A single leucine on one of the target's helices touches five side chains of the starting binder, more than any other residue of the site. The target is a type I restriction enzyme R protein N-terminal domain-containing protein from Desulfovibrionales.

Target sequence: MHEVKFDQVIQDYLTGKDLQMTTYEDIRQALARILVEEKGYPVQNIKPRYKLPLGLDDIDYTINLDFLVTIDEQPAMILGFCPGAVSTYITQYVSAARIFPGGPVPFVLVTDSTDAALVRVKDKKEICRGYHCIPTWQHLQEIFKECPPCTFTTERQLKEKRVAHAMFALSDGYCSSSCEITSDKSQADS

Starting minibinder, 64 residues: SKIELIEELKKLLPKKYSDDVDEIKEEYIKNGEISYTILIKYIKKFKKDVTHKSYELIRKIFFD

A model of the two together, with the target as the first chain:
Amino acid sequence: MHEVKFDQVIQDYLTGKDLQMTTYEDIRQALARILVEEKGYPVQNIKPRYKLPLGLDDIDYTINLDFLVTIDEQPAMILGFCPGAVSTYITQYVSAARIFPGGPVPFVLVTDSTDAALVRVKDKKEICRGYHCIPTWQHLQEIFKECPPCTFTTERQLKEKRVAHAMFALSDGYCSSSCEITSDKSQADS
Amino acid sequence: SKIELIEELKKLLPKKYSDDVDEIKEEYIKNGEISYTILIKYIKKFKKDVTHKSYELIRKIFFD
Repeated sequence: MHEVKFDQVIQDYLTGKDLQMTTYEDIRQALARILVEEKGYPVQNIKPRYKLPLGLDDIDYTINLDFLVTIDEQPAMILGFCPGAVSTYITQYVSAARIFPGGPVPFVLVTDSTDAALVRVKDKKEICRGYHCIPTWQHLQEIFKECPPCTFTTERQLKEKRVAHAMFALSDGYCSSSCEITSDKSQADS
Repeated sequence: SKIELIEELKKLLPKKYSDDVDEIKEEYIKNGEISYTILIKYIKKFKKDVTHKSYELIRKIFFD
């Protein structure tokens, strides 16, 4: 599925920056509003279009995540949009969560706007299924507090980086990570 | 079998990638696997034409 670009400029709900309207950017704006207005997330705790460098030697690749949610400046949850069948994309986001430089992000939320899966990253367990599973801010704080830290061996991290690289390289065209308008910047990225 | 899944991938992708998928199949037949470096090069070629079904099949063949 390819992102469609429109001849419109919008202002980002979370940051106030001008963005080019695209099909996936419209979806990101709607999700951001849901998080803040319906689920009670503070704006400052939501980082949109988050760039995660892959961290493999000799490979210059950046993973683009729709949202990173933080609690006390610690990564707590990745939220990712997918074009359908949320189960298919869980591996992609769990692998990305596992390779964060400061340690694994404990939760992933994958959604296609009609369904969602909330996944605990340490054991890749789907702990809730359905659109209602986008947690409230209060609930996210509760499960984050209860989640023990986890670590992965260097060998396991290398495997997870390779999975994330391949799967995000395939899905890269679904959602552009950068929609900011500049006179000298390309939107396309490999 | 992995070979059968690779043939199914060939059917799902546009014809312009048929030779590329055949190369992946031949590498797998010859070595019993495909190296990550080679695989990622082909994945980057397919990405403009990937659908949900071809994404899922690539995940099943190479990463499940």

That leucine is L170, and the binder surrounds it with I43 and K47 from helix 3, V50 from a loop, and Y55 and I58 from helix 4. Helix 3 also meets target R162, H165 and A166, while helix 4 reaches target T88, Y89 and M167. All structures and binding outcomes here are computed predictions, with nothing measured. Each candidate is made from the best design so far, the incumbent, and compared with it.

## Candidate 1: Y36E

Y36E in the binder produces far looser predicted binding than the incumbent shows. The helix 3 tyrosine rests against target R162 and H165 and hydrogen-bonds to H165. With glutamate, the binder cannot be placed reliably, so blaming the missing ring is only an inference.

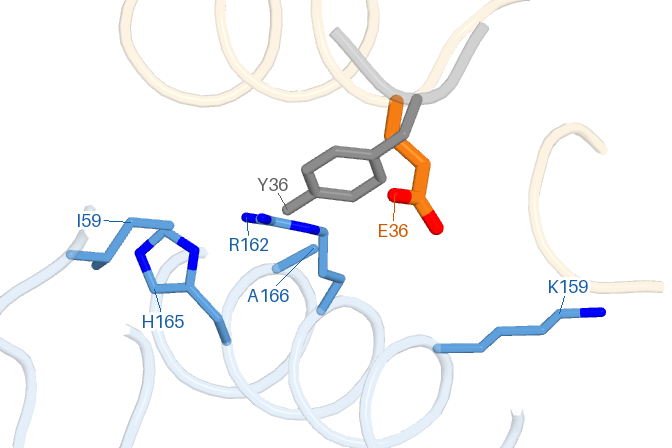
Y36E near target R162 and H165, with the old side chain gray, the new one orange and target residues blue. Each close-up shows one of several predicted models, with close polar atoms joined by dashes; the description keeps to bonds found in a majority of the models.

## Candidate 2: Y55G

Under Y55G, predicted affinity goes down. Binder Y55 spans target T88, Y89, M167 and L170 and hydrogen-bonds to Q92. Glycine makes a backbone hydrogen bond to target Y174, but the binder shifts and its H52 loses a hydrogen bond to target Y89. A large side chain here probably helps seat helix 4.

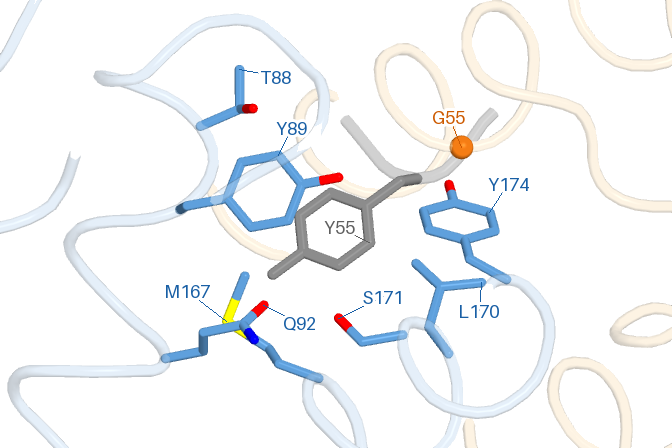
Y55G among target T88, Y89, Q92, M167, L170 and Y174.

## Candidate 3: I40M

I40M is predicted to render the binder more potent at binding the target. Both residues contact target H165 and A166 from helix 3, so no new partner explains the gain. Methionine's longer, unbranched chain may fit that surface more comfortably. I40M is carried forward.

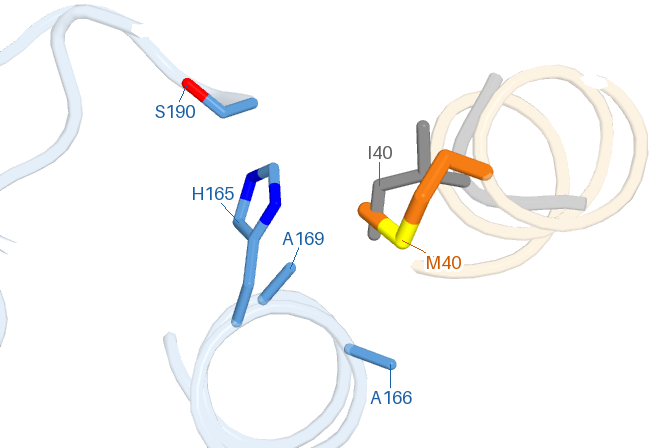
I40M beside target H165, A166 and A169.

## Candidate 4: I58L

I58L gives looser modelled binding than the incumbent. Leucine keeps isoleucine's contact with target L170, but binder V50 loses its own, while binder Y36 gains target I59 and binder I43 gains target A169. Moving the side chain's branch point may disturb the cluster around L170.

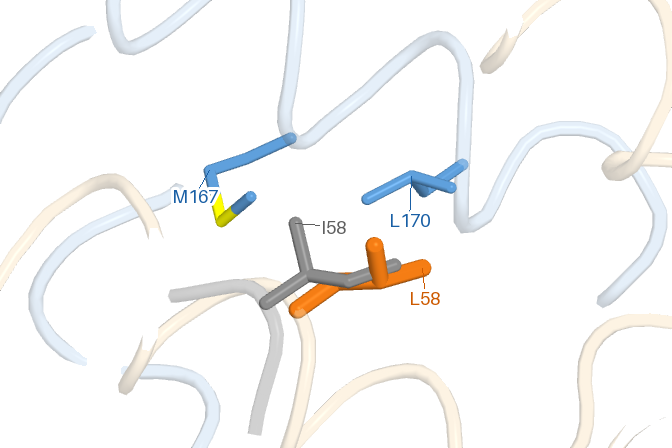
I58L beside target M167 and L170.

## Candidate 5: Y36Q

Under Y36Q, computed affinity falls steeply. Glutamine still touches target R162 and hydrogen-bonds to its backbone, but loses both the packing and the hydrogen bond with target H165. A hydrogen bond elsewhere apparently cannot replace that pairing.

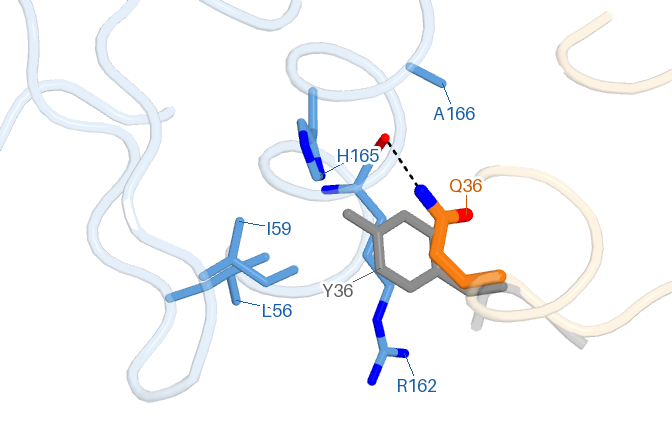
Y36Q near target R162, H165 and A166.

## Candidate 6: R59Q

R59Q is expected to make the binder far less potent at binding. Like the helix 4 arginine, glutamine hydrogen-bonds to the backbone of target T88 and lies against M167. Binder V50 leaves target L170 and other contacts form, but these changes hardly explain so large a loss. Arginine's charge or reach may matter.

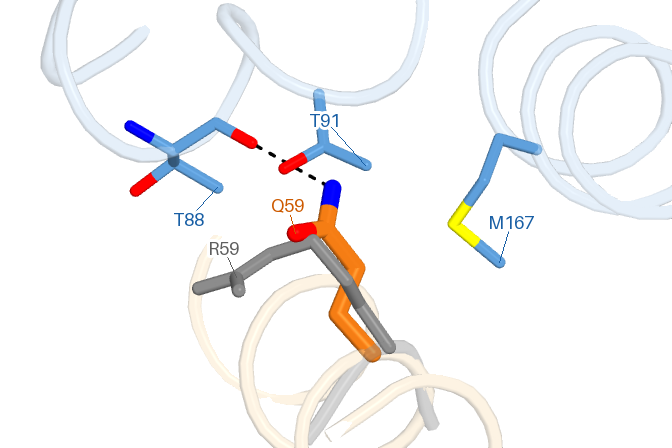
R59Q beside target T88, T91 and M167.

## Candidate 7: R59A

R59A produces much weaker predicted binding than the incumbent shows. Alanine only grazes target T88, giving up the hydrogen bond and the M167 contact, and binder Y55 also loses target M167. Both replacements at this position are shorter than arginine and neutral, so length and charge cannot be separated.

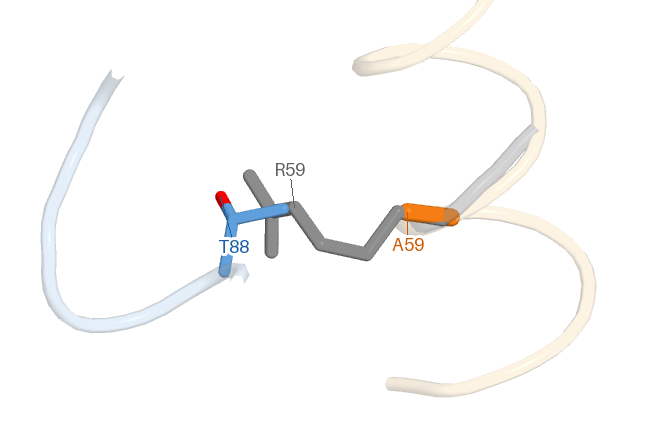
R59A near target T88, with the old binder laid onto the new pose.

## Candidate 8: H52D

Under H52D, predicted affinity goes up. Early in helix 4, histidine touches target T88 and Y89 and hydrogen-bonds to Y89; aspartate retains only the Y89 interactions. A carboxylate is a good partner for a tyrosine hydroxyl, and negative charge suits the start of a helix, so either effect may outweigh the lost contact. H52D joins I40M in the incumbent.

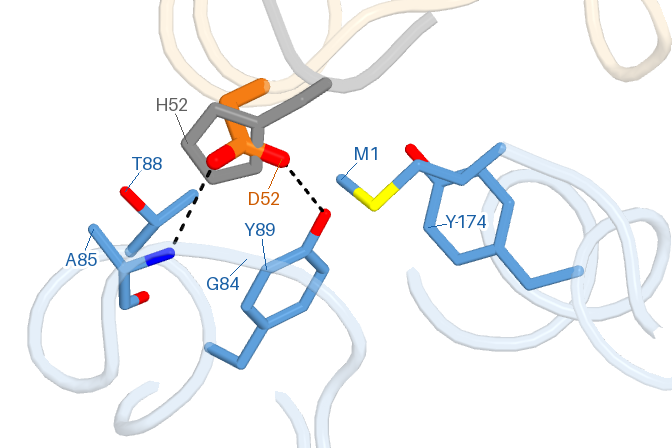
H52D near target A85, T88 and Y89.

## Candidate 9: F46P

F46P leaves the binder far less potent in predicted binding. The phenylalanine only brushes target L170, yet the variant has no dependable bound arrangement. Proline lacks the backbone amide hydrogen that a helix needs, so it probably damages helix 3 itself.

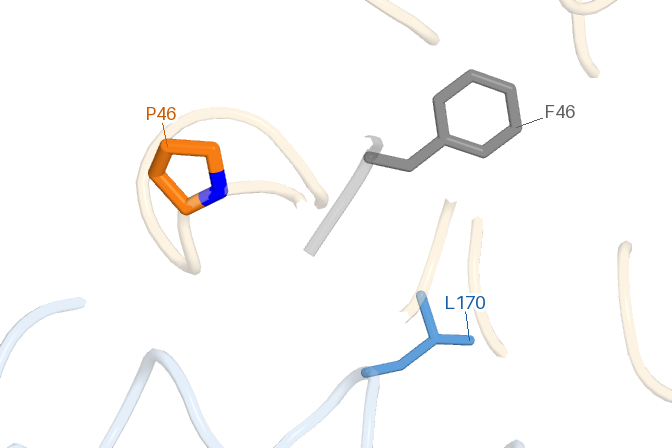
F46P near target L170, with the variant laid onto the earlier design's pose.

## Candidate 10: Y55R

Y55R produces modelled binding about equivalent to the incumbent's. Arginine keeps target T88, Y89 and L170, loses M167 and S171, and trades the hydrogen bond to Q92 for bonds to T88 and Y89. Binder D52 loses its bond to target Y89 but gains contact with G84 and A85. These exchanges seem to cancel, and Y55 stays.

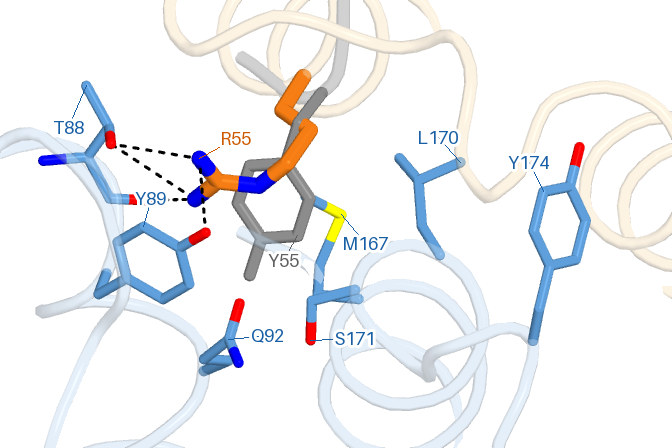
Y55R among target T88, Y89, Q92, M167 and L170.

## Candidate 11: M40V

Under M40V, computed affinity drops sharply. Valine still meets target H165 but no longer touches A166. Since isoleucine and methionine reach both, valine is probably too short to fill the space over that small alanine.

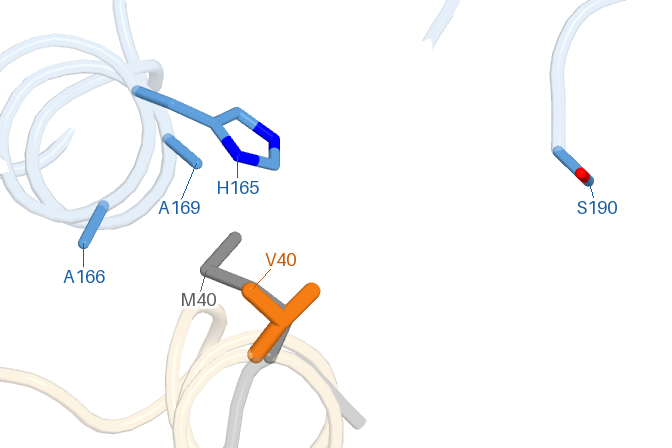
M40V beside target H165 and A166.

## Candidate 12: S18N

S18N is predicted to leave the binder about equally potent at binding. This helix 2 position has no lasting contact with the target as serine or asparagine, which likely explains the indifference. The incumbent keeps S18.

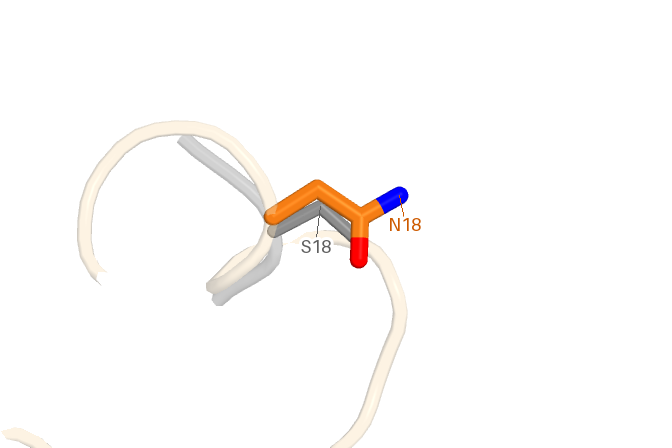
S18N, with no target residue close enough to be drawn.

## Candidate 13: F63W

F63W gives far looser predicted binding than the incumbent. Both rings sit against target V163, A166 and M167 at the end of helix 4. Binder R59 loses target T91, while binder I43 gains target A169. The larger indole may crowd its neighbours, though the contacts do not account for the size of the loss.

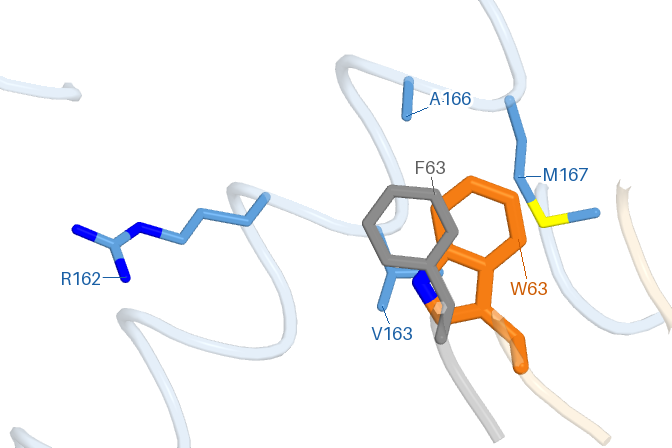
F63W beside target V163, A166 and M167.

## Candidate 14: Y36W

Under Y36W, modelled affinity falls a long way. Tryptophan contacts target R162 and A166 but abandons H165, and binder R59 regaining its hydrogen bond to the backbone of target T88 does not compensate. Being aromatic appears insufficient at this position.

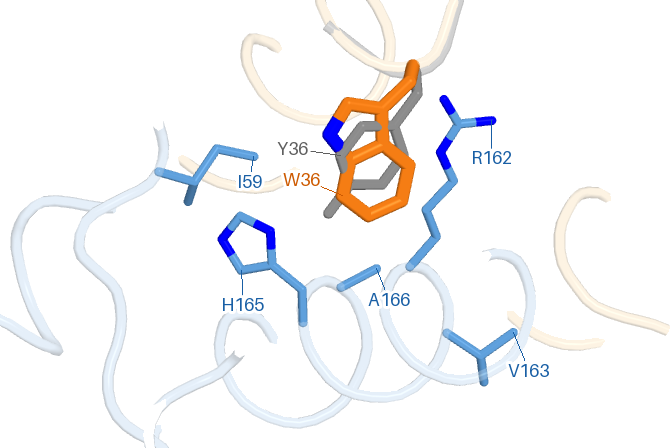
Y36W near target R162, H165 and A166.

## Candidate 15: Y36H

Y36H is expected to render the binder more potent at binding. Histidine preserves tyrosine's packing against target R162 and H165 and its hydrogen bond to H165. Binder K47 gains target A169 and binder F63 gains target R162, while binder I43 loses target A166. The smaller polar ring may let the interface settle while still holding H165. Y36H is carried forward.

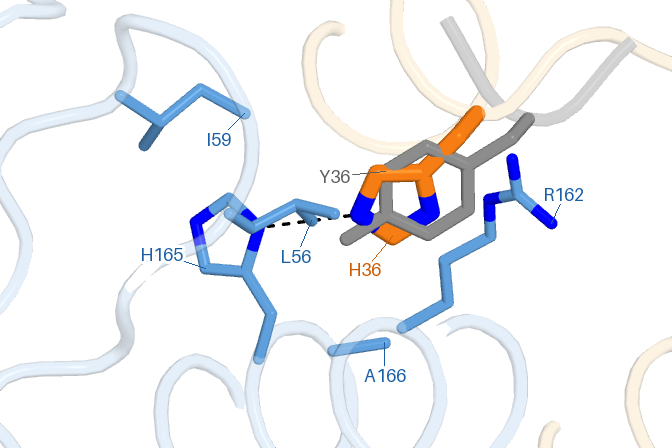
Y36H near target R162, H165 and A166.

## Candidate 16: I43V

I43V produces roughly the same predicted binding as the incumbent. Valine still touches target L170 from helix 3, although binder V50 loses that contact. The position seems to tolerate a smaller aliphatic group, but I43 stays.

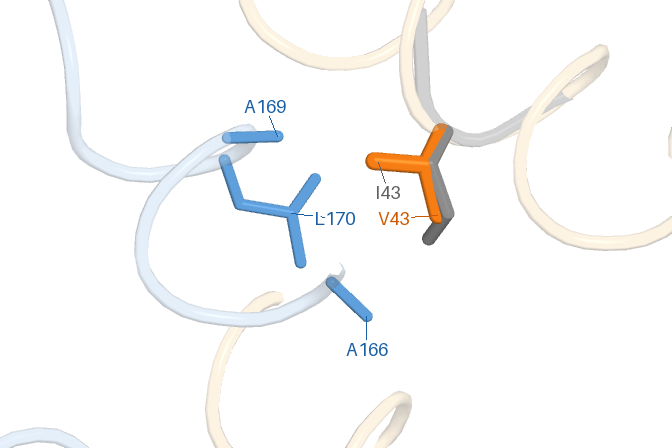
I43V beside target A166, A169 and L170.

## What the target asks of a binder

The best design carries Y36H+I40M+H52D. It is predicted to bind far more tightly than the start, and its interface is modelled with confidence.

Final sequence: SKIELIEELKKLLPKKYSDDVDEIKEEYIKNGEISHTILMKYIKKFKKDVTDKSYELIRKIFFD

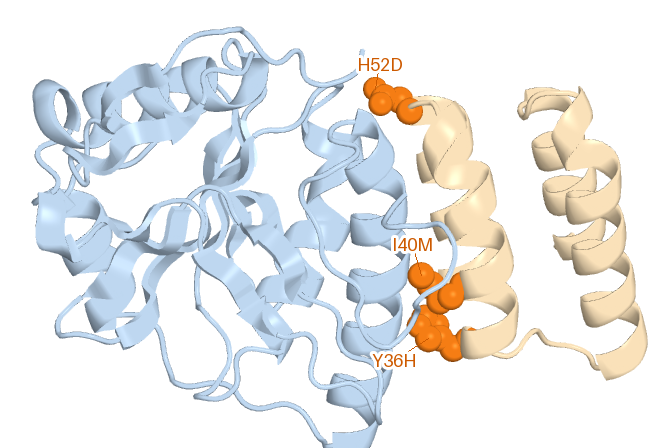
The final complex, target pale blue and binder pale orange, with the side chains of Y36H+I40M+H52D as orange spheres.

On binder helix 3, the predictions favor a ring at position 36 that both packs against and hydrogen-bonds to target H165, with histidine ahead of tyrosine. At position 40 they favor a long, flexible hydrophobic chain covering target H165 and A166.

On helix 4, they favor aspartate at 52 facing target Y89, and a large side chain at 55, tyrosine or arginine, bridging target T88, Y89 and L170. Isoleucine at 58, arginine at 59 and phenylalanine at 63 each outperform the alternatives tried. Around target L170, binder position 43 accepts isoleucine or valine, and binder K47 adds a salt bridge to target D172 whose value remains untested.

The predictions disfavor losing the hold on target H165, shortening binder residues 40 or 59, stripping the side chain from 55, enlarging 63, and placing proline within helix 3. Even a substitution that keeps its partners, such as I58L, can lower predicted affinity, so side-chain shape deserves as much attention as the contacts themselves.